Notebook: a 65-residue minibinder against MoaE

The target is the molybdenum cofactor biosynthesis protein MoaE from the TACK group of archaea; the sequence used here may be one domain of it. MoaE is known as the large subunit of molybdopterin synthase, which helps build the molybdenum cofactor. Every structure below is modelled and every binding outcome is a prediction drawn from such models, not a measurement.

Target sequence: MRKQANRGVHASIIKDELDVRQIVNEMISQGEEEGALVMFLGFVKGMVNGIKVMKLKFEAYEPLASNKLAEIVRQESKEVKDIRVYHRVGELKPNDPIIYIFVSAKNRHTAFETAKRVLERVKHEVPIFKLEIREDGEYWVVGDNKRVKRSKLGNDDH

Starting design: MKYIITIPVKGDESEEKQEVQAMFLAVQLQEKYGYDLLDIEFNGDNIFTVTVEGEPPKEIELSLE

Predicted structure:
Amino acid sequence: MRKQANRGVHASIIKDELDVRQIVNEMISQGEEEGALVMFLGFVKGMVNGIKVMKLKFEAYEPLASNKLAEIVRQESKEVKDIRVYHRVGELKPNDPIIYIFVSAKNRHTAFETAKRVLERVKHEVPIFKLEIREDGEYWVVGDNKRVKRSKLGNDDH
Amino acid sequence: MKYIITIPVKGDESEEKQEVQAMFLAVQLQEKYGYDLLDIEFNGDNIFTVTVEGEPPKEIELSLE
Repeated sequence: MRKQANRGVHASIIKDELDVRQIVNEMISQGEEEGALVMFLGFVKGMVNGIKVMKLKFEAYEPLASNKLAEIVRQESKEVKDIRVYHRVGELKPNDPIIYIFVSAKNRHTAFETAKRVLERVKHEVPIFKLEIREDGEYWVVGDNKRVKRSKLGNDDH
Repeated sequence: MKYIITIPVKGDESEEKQEVQAMFLAVQLQEKYGYDLLDIEFNGDNIFTVTVEGEPPKEIELSLE
């Protein structure tokens, strides 16, 4: 395993909520010329297209998901002081946090642009899959707007 | 036109890991070959069936890497 590629990189797949205040304080305290910190927080929506969401389940294809996440942060950190990215897995309910992205940079333009780029890269490059458990069934989310019906055929599904 | 594509998955994994592997392979059908994914079904015996819509089936190569 190429575990050394992830050393010293603040990027991981997690199960539990983060202490956001602690992370922000750590990143600010490490700054020298930095004057901007941007955080993107994705969280579970209560409704999608007028249908109530009961819960989401996130699954990561490991170890590739963790390796890709670390790679993104490592590459993007060449332009800014500090980037931290954390994505939750497991069952989450409405209003639960899903993904945290923190960027500390010298100025606001760089911080915002980097956070946006990191988010888009995580969504498109990291194999983390979202299952929506809705009132009308279970659906895998593919891309931004497409749902694929999850079906199960077996002795218990008559 | 709609087609059914059978995806074998690793047999000594949990059902949860098998589903995530199947999803990893299935999205490649969309990304590499342009299919629209309609349904993904677990059939047991380490097999997932993906219903797709698109051009007639071609030689398809999918990667676990």

The starting design meets the target with one helix and one strand. In the helix, binder V20, M23, F24 and V27 face a greasy patch that includes target Y61, F129, W140 and V142. Binder E15, E16 and E19 lie near target K152, K57 and R150, and form a salt bridge with each. The strand, binder D36 to F42, runs along target residues K146 to L153, joined by backbone hydrogen bonds from L38, I40 and F42. Binder D36 pairs with target K146, and binder L64, in a loop, makes a backbone hydrogen bond to target Y61. Each mutant below is compared with the template, meaning the best design so far, which at first is this one.

1. The first mutation is V20I, in the middle of the binder's helix. The mutant is expected to bind about as tightly as the template, which stays unchanged. V20 packs against target E59, Y61 and F129; I20 keeps all three and also reaches W140. Elsewhere, binder E15 loses its salt bridge with K152 and L38 its backbone hydrogen bond with K149. The extra greasy contact may simply be offset by these losses.

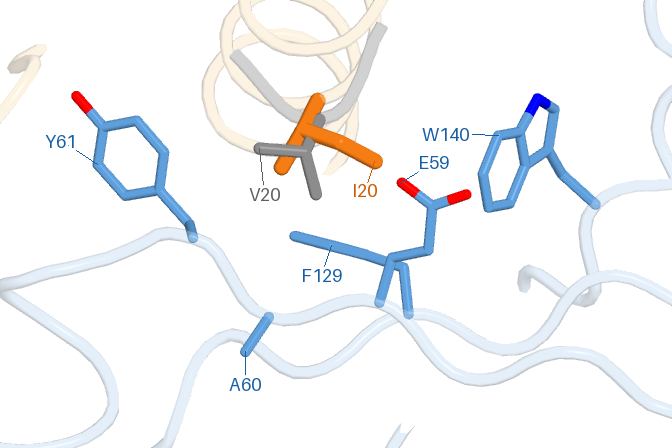
Close-up of V20I, with the old side chain in gray, the new one in orange and target residues E59, A60, Y61, F129 and W140 in blue. Each close-up shows one of several predicted models, with close polar atoms joined by dashes; a bond that most other predictions lack is treated as absent in the text.

2. The next mutation is M23E, one helix turn from E19 and on the same face. The mutant is a far poorer predicted binder, so the template stands. M23 rests on target F129 and W140. For E23 the model offers no placement firm enough to read contacts from. A likely reason is that a negative charge is a poor substitute for a greasy side chain against two aromatic residues.

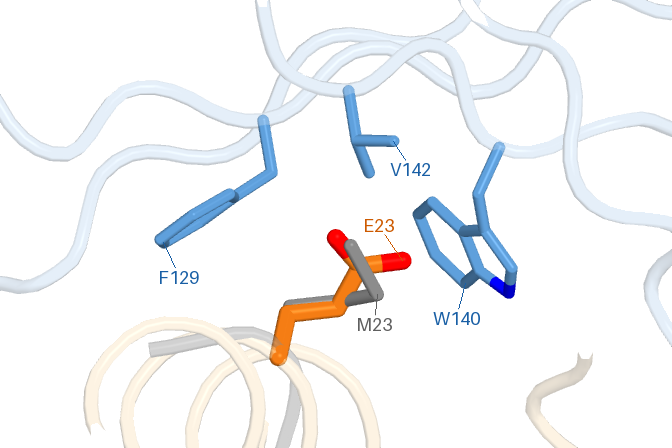
Close-up of M23E, with target residues F129, W140 and V142.

3. F24W exchanges one aromatic side chain for a larger one, at a helix position facing target Y61, L64, P127 and F129. A loss is predicted, and the mutation is not kept. W24 touches the same four target residues as F24, so the local contacts do not explain the result. The differences lie elsewhere: binder E15 loses its salt bridge with K152, and L38 and I40 lose their backbone hydrogen bonds with K149. Perhaps the bulkier side chain fits only at the cost of a small shift in the binder.

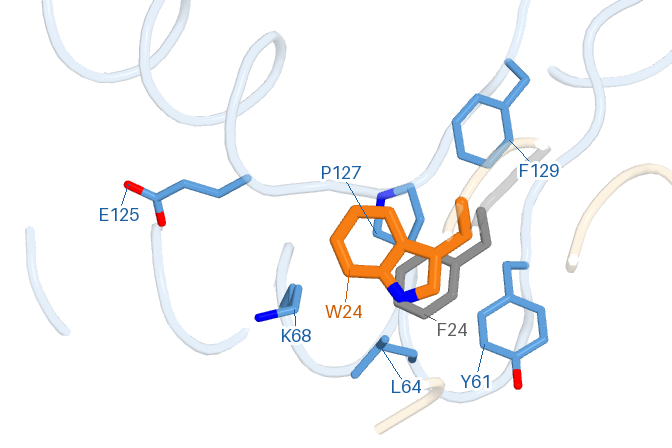
Close-up of F24W, with target residues Y61, L64, K68, E125, P127 and F129.

4. M23D returns to the methionine that sits on target F129 and W140, this time with a shorter acid. The mutant is predicted to bind far more weakly, and the template does not change. As with E23, the modelled position of D23 is too uncertain to interpret. Aspartate is both charged and smaller than methionine, so it probably cannot replace the greasy contact with the two aromatic residues.

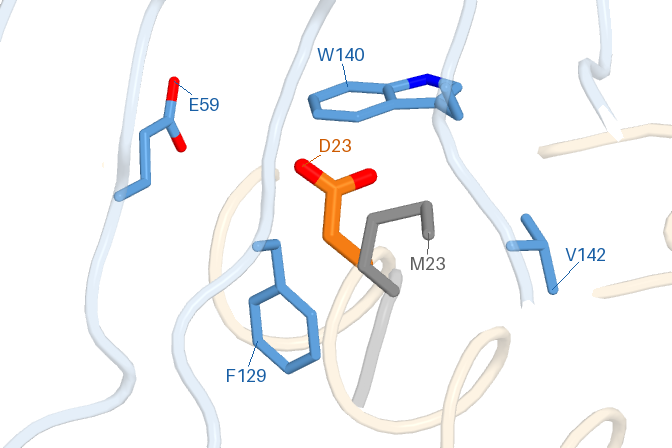
Close-up of M23D, with target residues E59, F129, W140 and V142.

5. Two mutations come together here, F24L + Q30I, both in the helix. Together they are expected to hurt, and neither is carried forward. L24 still packs on target Y61 and F129 but no longer on L64 and P127. Residue 30 is marginal either way: Q30 grazes target V142 and K146, and I30 only V142. Binder Q21 also loses Y61, and V27 loses F129. Leucine's smaller, non-aromatic side chain may fill the F24 site less well, though the pair does not show which mutation is responsible.

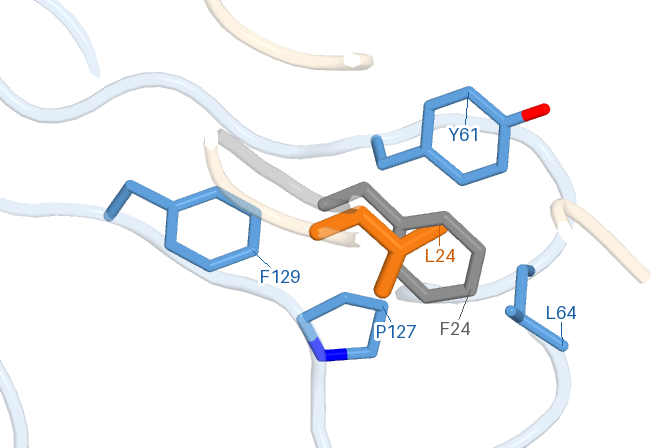
Close-up of F24L, with target residues Y61, L64, P127 and F129.

6. I40D moves to the binder's strand, to a residue that packs on target V148 and shares backbone hydrogen bonds with K149 and S151. The mutant is a poorer predicted binder, and I40 stays. D40 keeps only a slight contact with K149. The backbone bonds at residue 40 disappear, as do the L38 backbone bond with K149 and the D39 hydrogen bond to S151. Losing a greasy side chain beside V148 probably contributes, and the nearby positive charge of K149 does not make up for it.

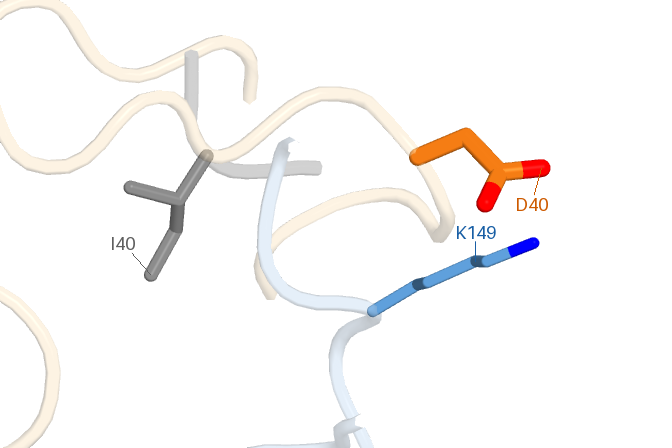
Close-up of I40D, the old binder laid onto the new pose, with target residue K149.

7. F24K puts a long, positively charged side chain where the phenylalanine meets target Y61, L64, P127 and F129. The mutant is expected to be a far weaker binder, and the template remains as it was. No trustworthy position emerges for K24, so its new contacts cannot be described. The likely problem is a charge placed in a mostly greasy pocket.

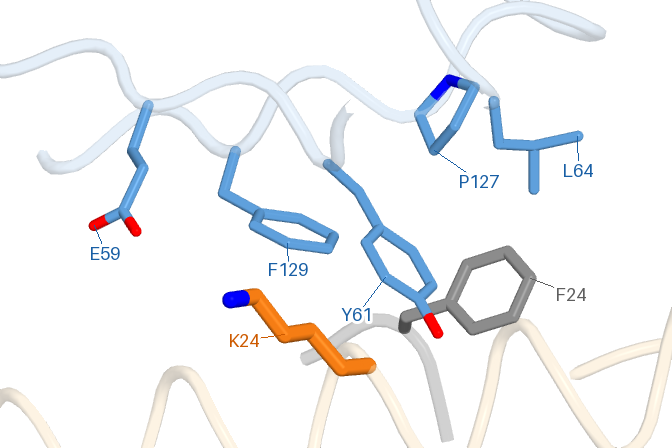
Close-up of F24K, with target residues E59, Y61, L64, P127 and F129.

8. E19A + F24K repeats that lysine and also trims E19, which packs on target W140 and R150 and forms a salt bridge with R150. The double mutant is a far poorer predicted binder, and neither mutation is kept. Neither A19 nor K24 is placed with confidence. Because F24K alone already brings a large predicted loss, this trial says little about E19A by itself.

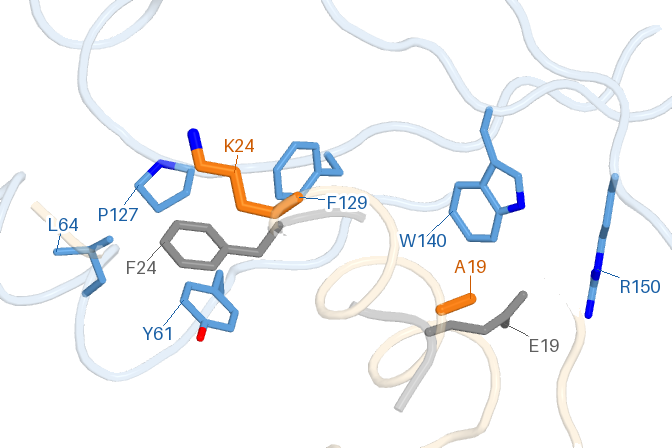
Close-up of F24K + E19A, with target residues Y61, L64, P127, F129, W140 and R150.

9. E16G + E41Q changes one residue in the helix and one in the strand, removing a negative charge at each. The mutant is a better predicted binder and becomes the new template, carrying both mutations. E16 forms a salt bridge with target K57 but also sits close to the like charge of E59; G16 has no lasting contact with the target. Q41 still packs on S151 and K152 but gives up L153. The salt bridge from E15 to K152 and the backbone bonds from F42 to S151 and L153 are also lost, so the contact list alone does not account for the gain. Relief from the repulsion between E16 and E59 is one possible reason, but the two mutations are never separated.

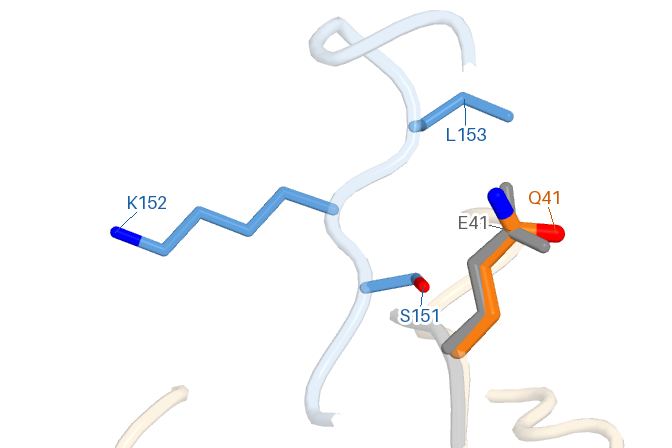
Close-up of E41Q, with target residues S151, K152 and L153.

10. E19Q keeps nearly the same size and shape but removes the charge. In this template E19 packs on target W140 and R150, hydrogen-bonds to W140 and forms a salt bridge with R150. A large loss is predicted, and E19 stays. Q19 retains only a hydrogen bond to R150, and binder L38 loses its backbone bond with K149. The simplest reading is that the negative charge matters opposite the positive R150.

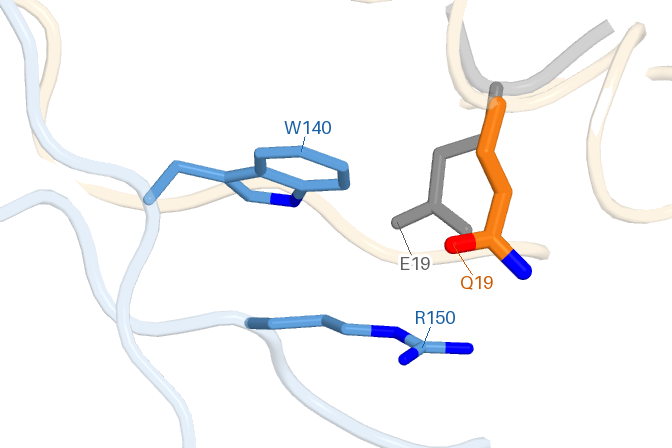
Close-up of E19Q, with target residues W140 and R150.

11. V20A shortens the side chain that packs on target E59, Y61 and F129. The mutant is predicted to bind more tightly and becomes the template, now with E16G, E41Q and V20A. A20 keeps E59 and Y61 but lets go of F129. Binder E15 gains a salt bridge with R150, while E19 loses its hydrogen bond to W140 and its packing on R150, and comes close to the like charge of E59. With contacts both gained and lost, the cause is unclear; a smaller side chain may let the helix settle better.

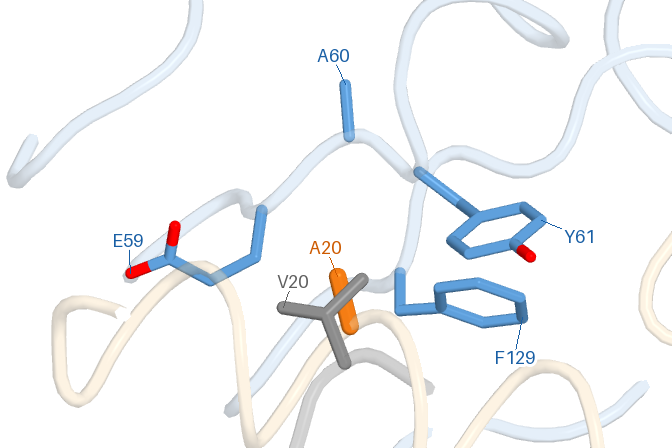
Close-up of V20A, with target residues E59, A60, Y61 and F129.

12. M23Q + F42H pairs the methionine over target F129 and W140 with a strand residue that only grazes S151 and L153. The double mutant is expected to bind far more weakly, and the template is unchanged. Neither new side chain has a dependable modelled position. Glutamine is uncharged but still polar, which may suit the two aromatic residues poorly, yet F42H could share the blame.

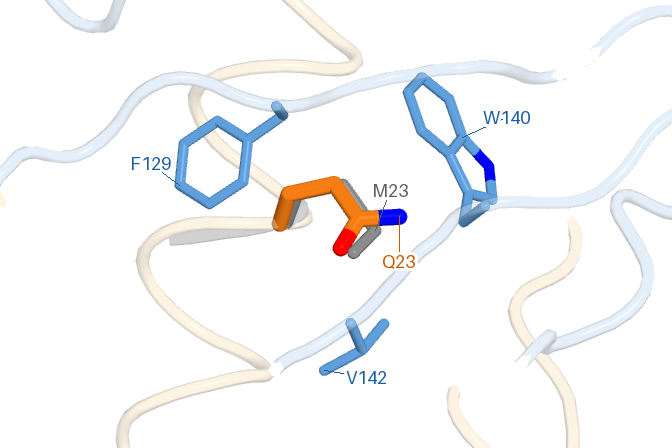
Close-up of M23Q, with target residues F129, W140 and V142.

13. N43L + L64W makes two edge positions greasier or larger. The outcome is level with the template, which is kept. L43 grazes target L153 just as N43 does. W64 retains the backbone hydrogen bond to Y61 and adds packing on it. That extra aromatic contact brings no predicted gain, though one mutation could be masking the other.

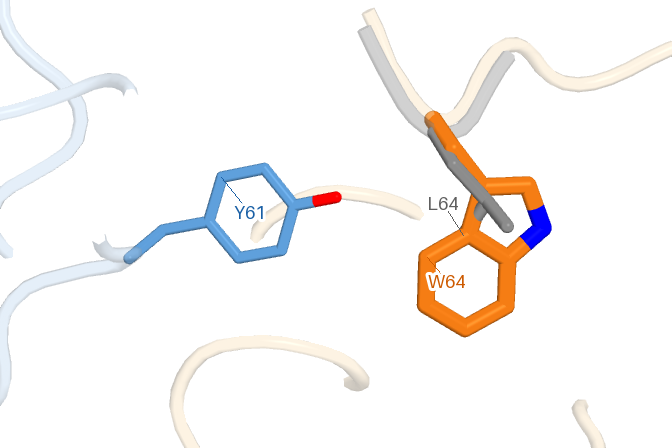
Close-up of L64W, with target residue Y61.

14. D39W replaces a small acid in the strand, one that hydrogen-bonds to target S151, with a large aromatic. No real change in binding is predicted, and D39 stays. W39 keeps the bond to S151 and adds packing on K149 and S151. Nearby, binder I40 regains V148, Q41 hydrogen-bonds to S151 and F42 packs on K152. The contacts do not show why so many additions bring no advantage.

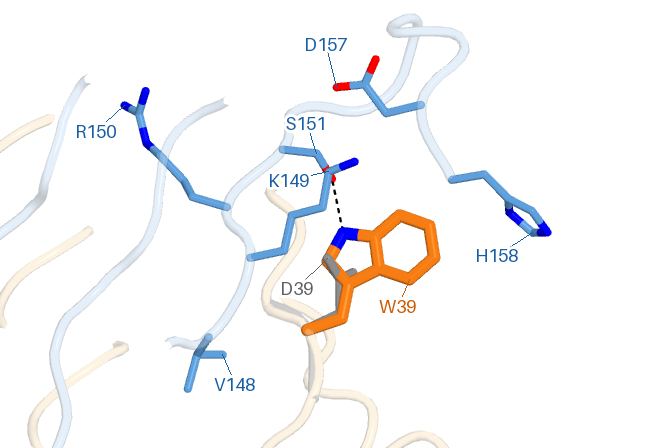
Close-up of D39W, with target residues V148, K149, R150, S151, D157 and H158.

15. D39E tries the same position with an acid one carbon longer. A gain is predicted, and the mutation joins the template. E39 keeps the hydrogen bond to target S151 and now packs on K149. Binder L37 gains a backbone hydrogen bond to K146, I40 packs on W140 and Q41 hydrogen-bonds to S151. The longer side chain probably helps by bringing its negative charge nearer the positive K149.

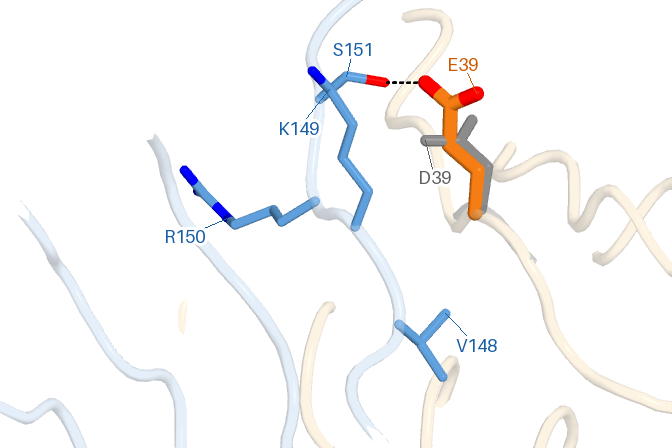
Close-up of D39E, with target residues V148, K149, R150 and S151.

16. M23K tests a long, positively charged side chain over target F129 and W140. The mutant is a poorer predicted binder, and M23 stays. K23 still packs on both aromatic residues, and binder A26, V27 and L37 gain contact with W140. Against that, E15 loses its salt bridge with R150, E19 its packing on W140 and A20 its packing on E59. Lysine's long carbon chain may preserve the contact, while its charge remains a poor match for a greasy site.

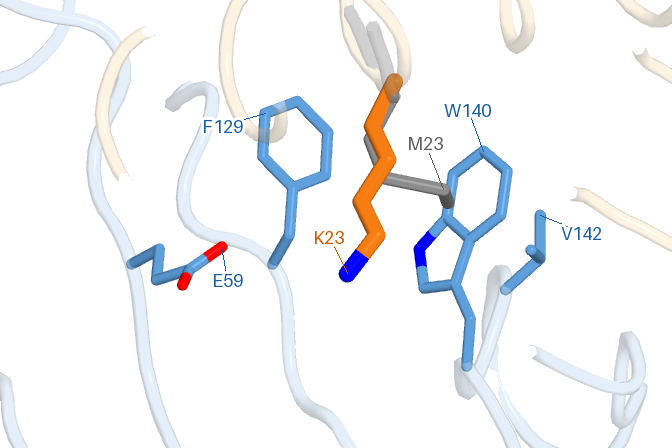
Close-up of M23K, with target residues E59, F129, W140 and V142.

The best design overall is therefore the template from trial 15, which carries E16G, V20A, D39E and E41Q. It is a far better predicted binder than the starting design, and its interface is modelled with confidence.

Final design: MKYIITIPVKGDESEGKQEAQAMFLAVQLQEKYGYDLLEIQFNGDNIFTVTVEGEPPKEIELSLE

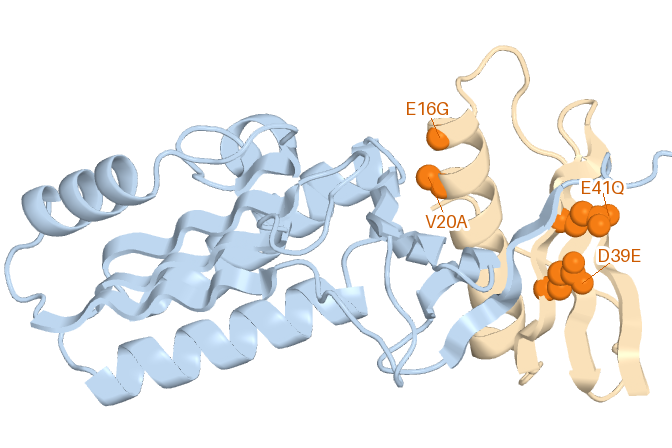
The whole final complex, with the target in pale blue, the binder in pale orange and the side chains that differ from the start shown as orange spheres.

What the predictions favor against this target is a greasy helix face bordered by well-placed negative charges, beside a strand that pairs with the target's edge. At the center, position 23 calls for an uncharged, greasy side chain over target F129 and W140. Methionine is preferred to glutamate, aspartate and lysine, and glutamine also fares badly, though only alongside F42H. Position 24 calls for phenylalanine against Y61, L64, P127 and F129: tryptophan is predicted to be worse, lysine far worse, and leucine worse when paired with Q30I.

Position 20 favors a small side chain. Alanine is predicted to improve on valine, while isoleucine, tried in an earlier template, changes little. Position 19 needs its negative charge opposite R150, since even the closely matched glutamine is costly. Near E59, by contrast, another negative charge may be unwelcome, but E16G was tested only together with E41Q, so that lesson stays tentative.

In the strand, position 40 favors greasy isoleucine over aspartate, and position 39 favors glutamate, which reaches K149 while keeping its bond to S151. Positions 43 and 64 show no predicted benefit from greasier or larger side chains, at least when changed together. The main things to avoid are polar or charged groups at positions 23 and 24, and the assumption that more contacts mean tighter binding: W39 adds several for no predicted gain, while A20 gives one up and is still expected to help.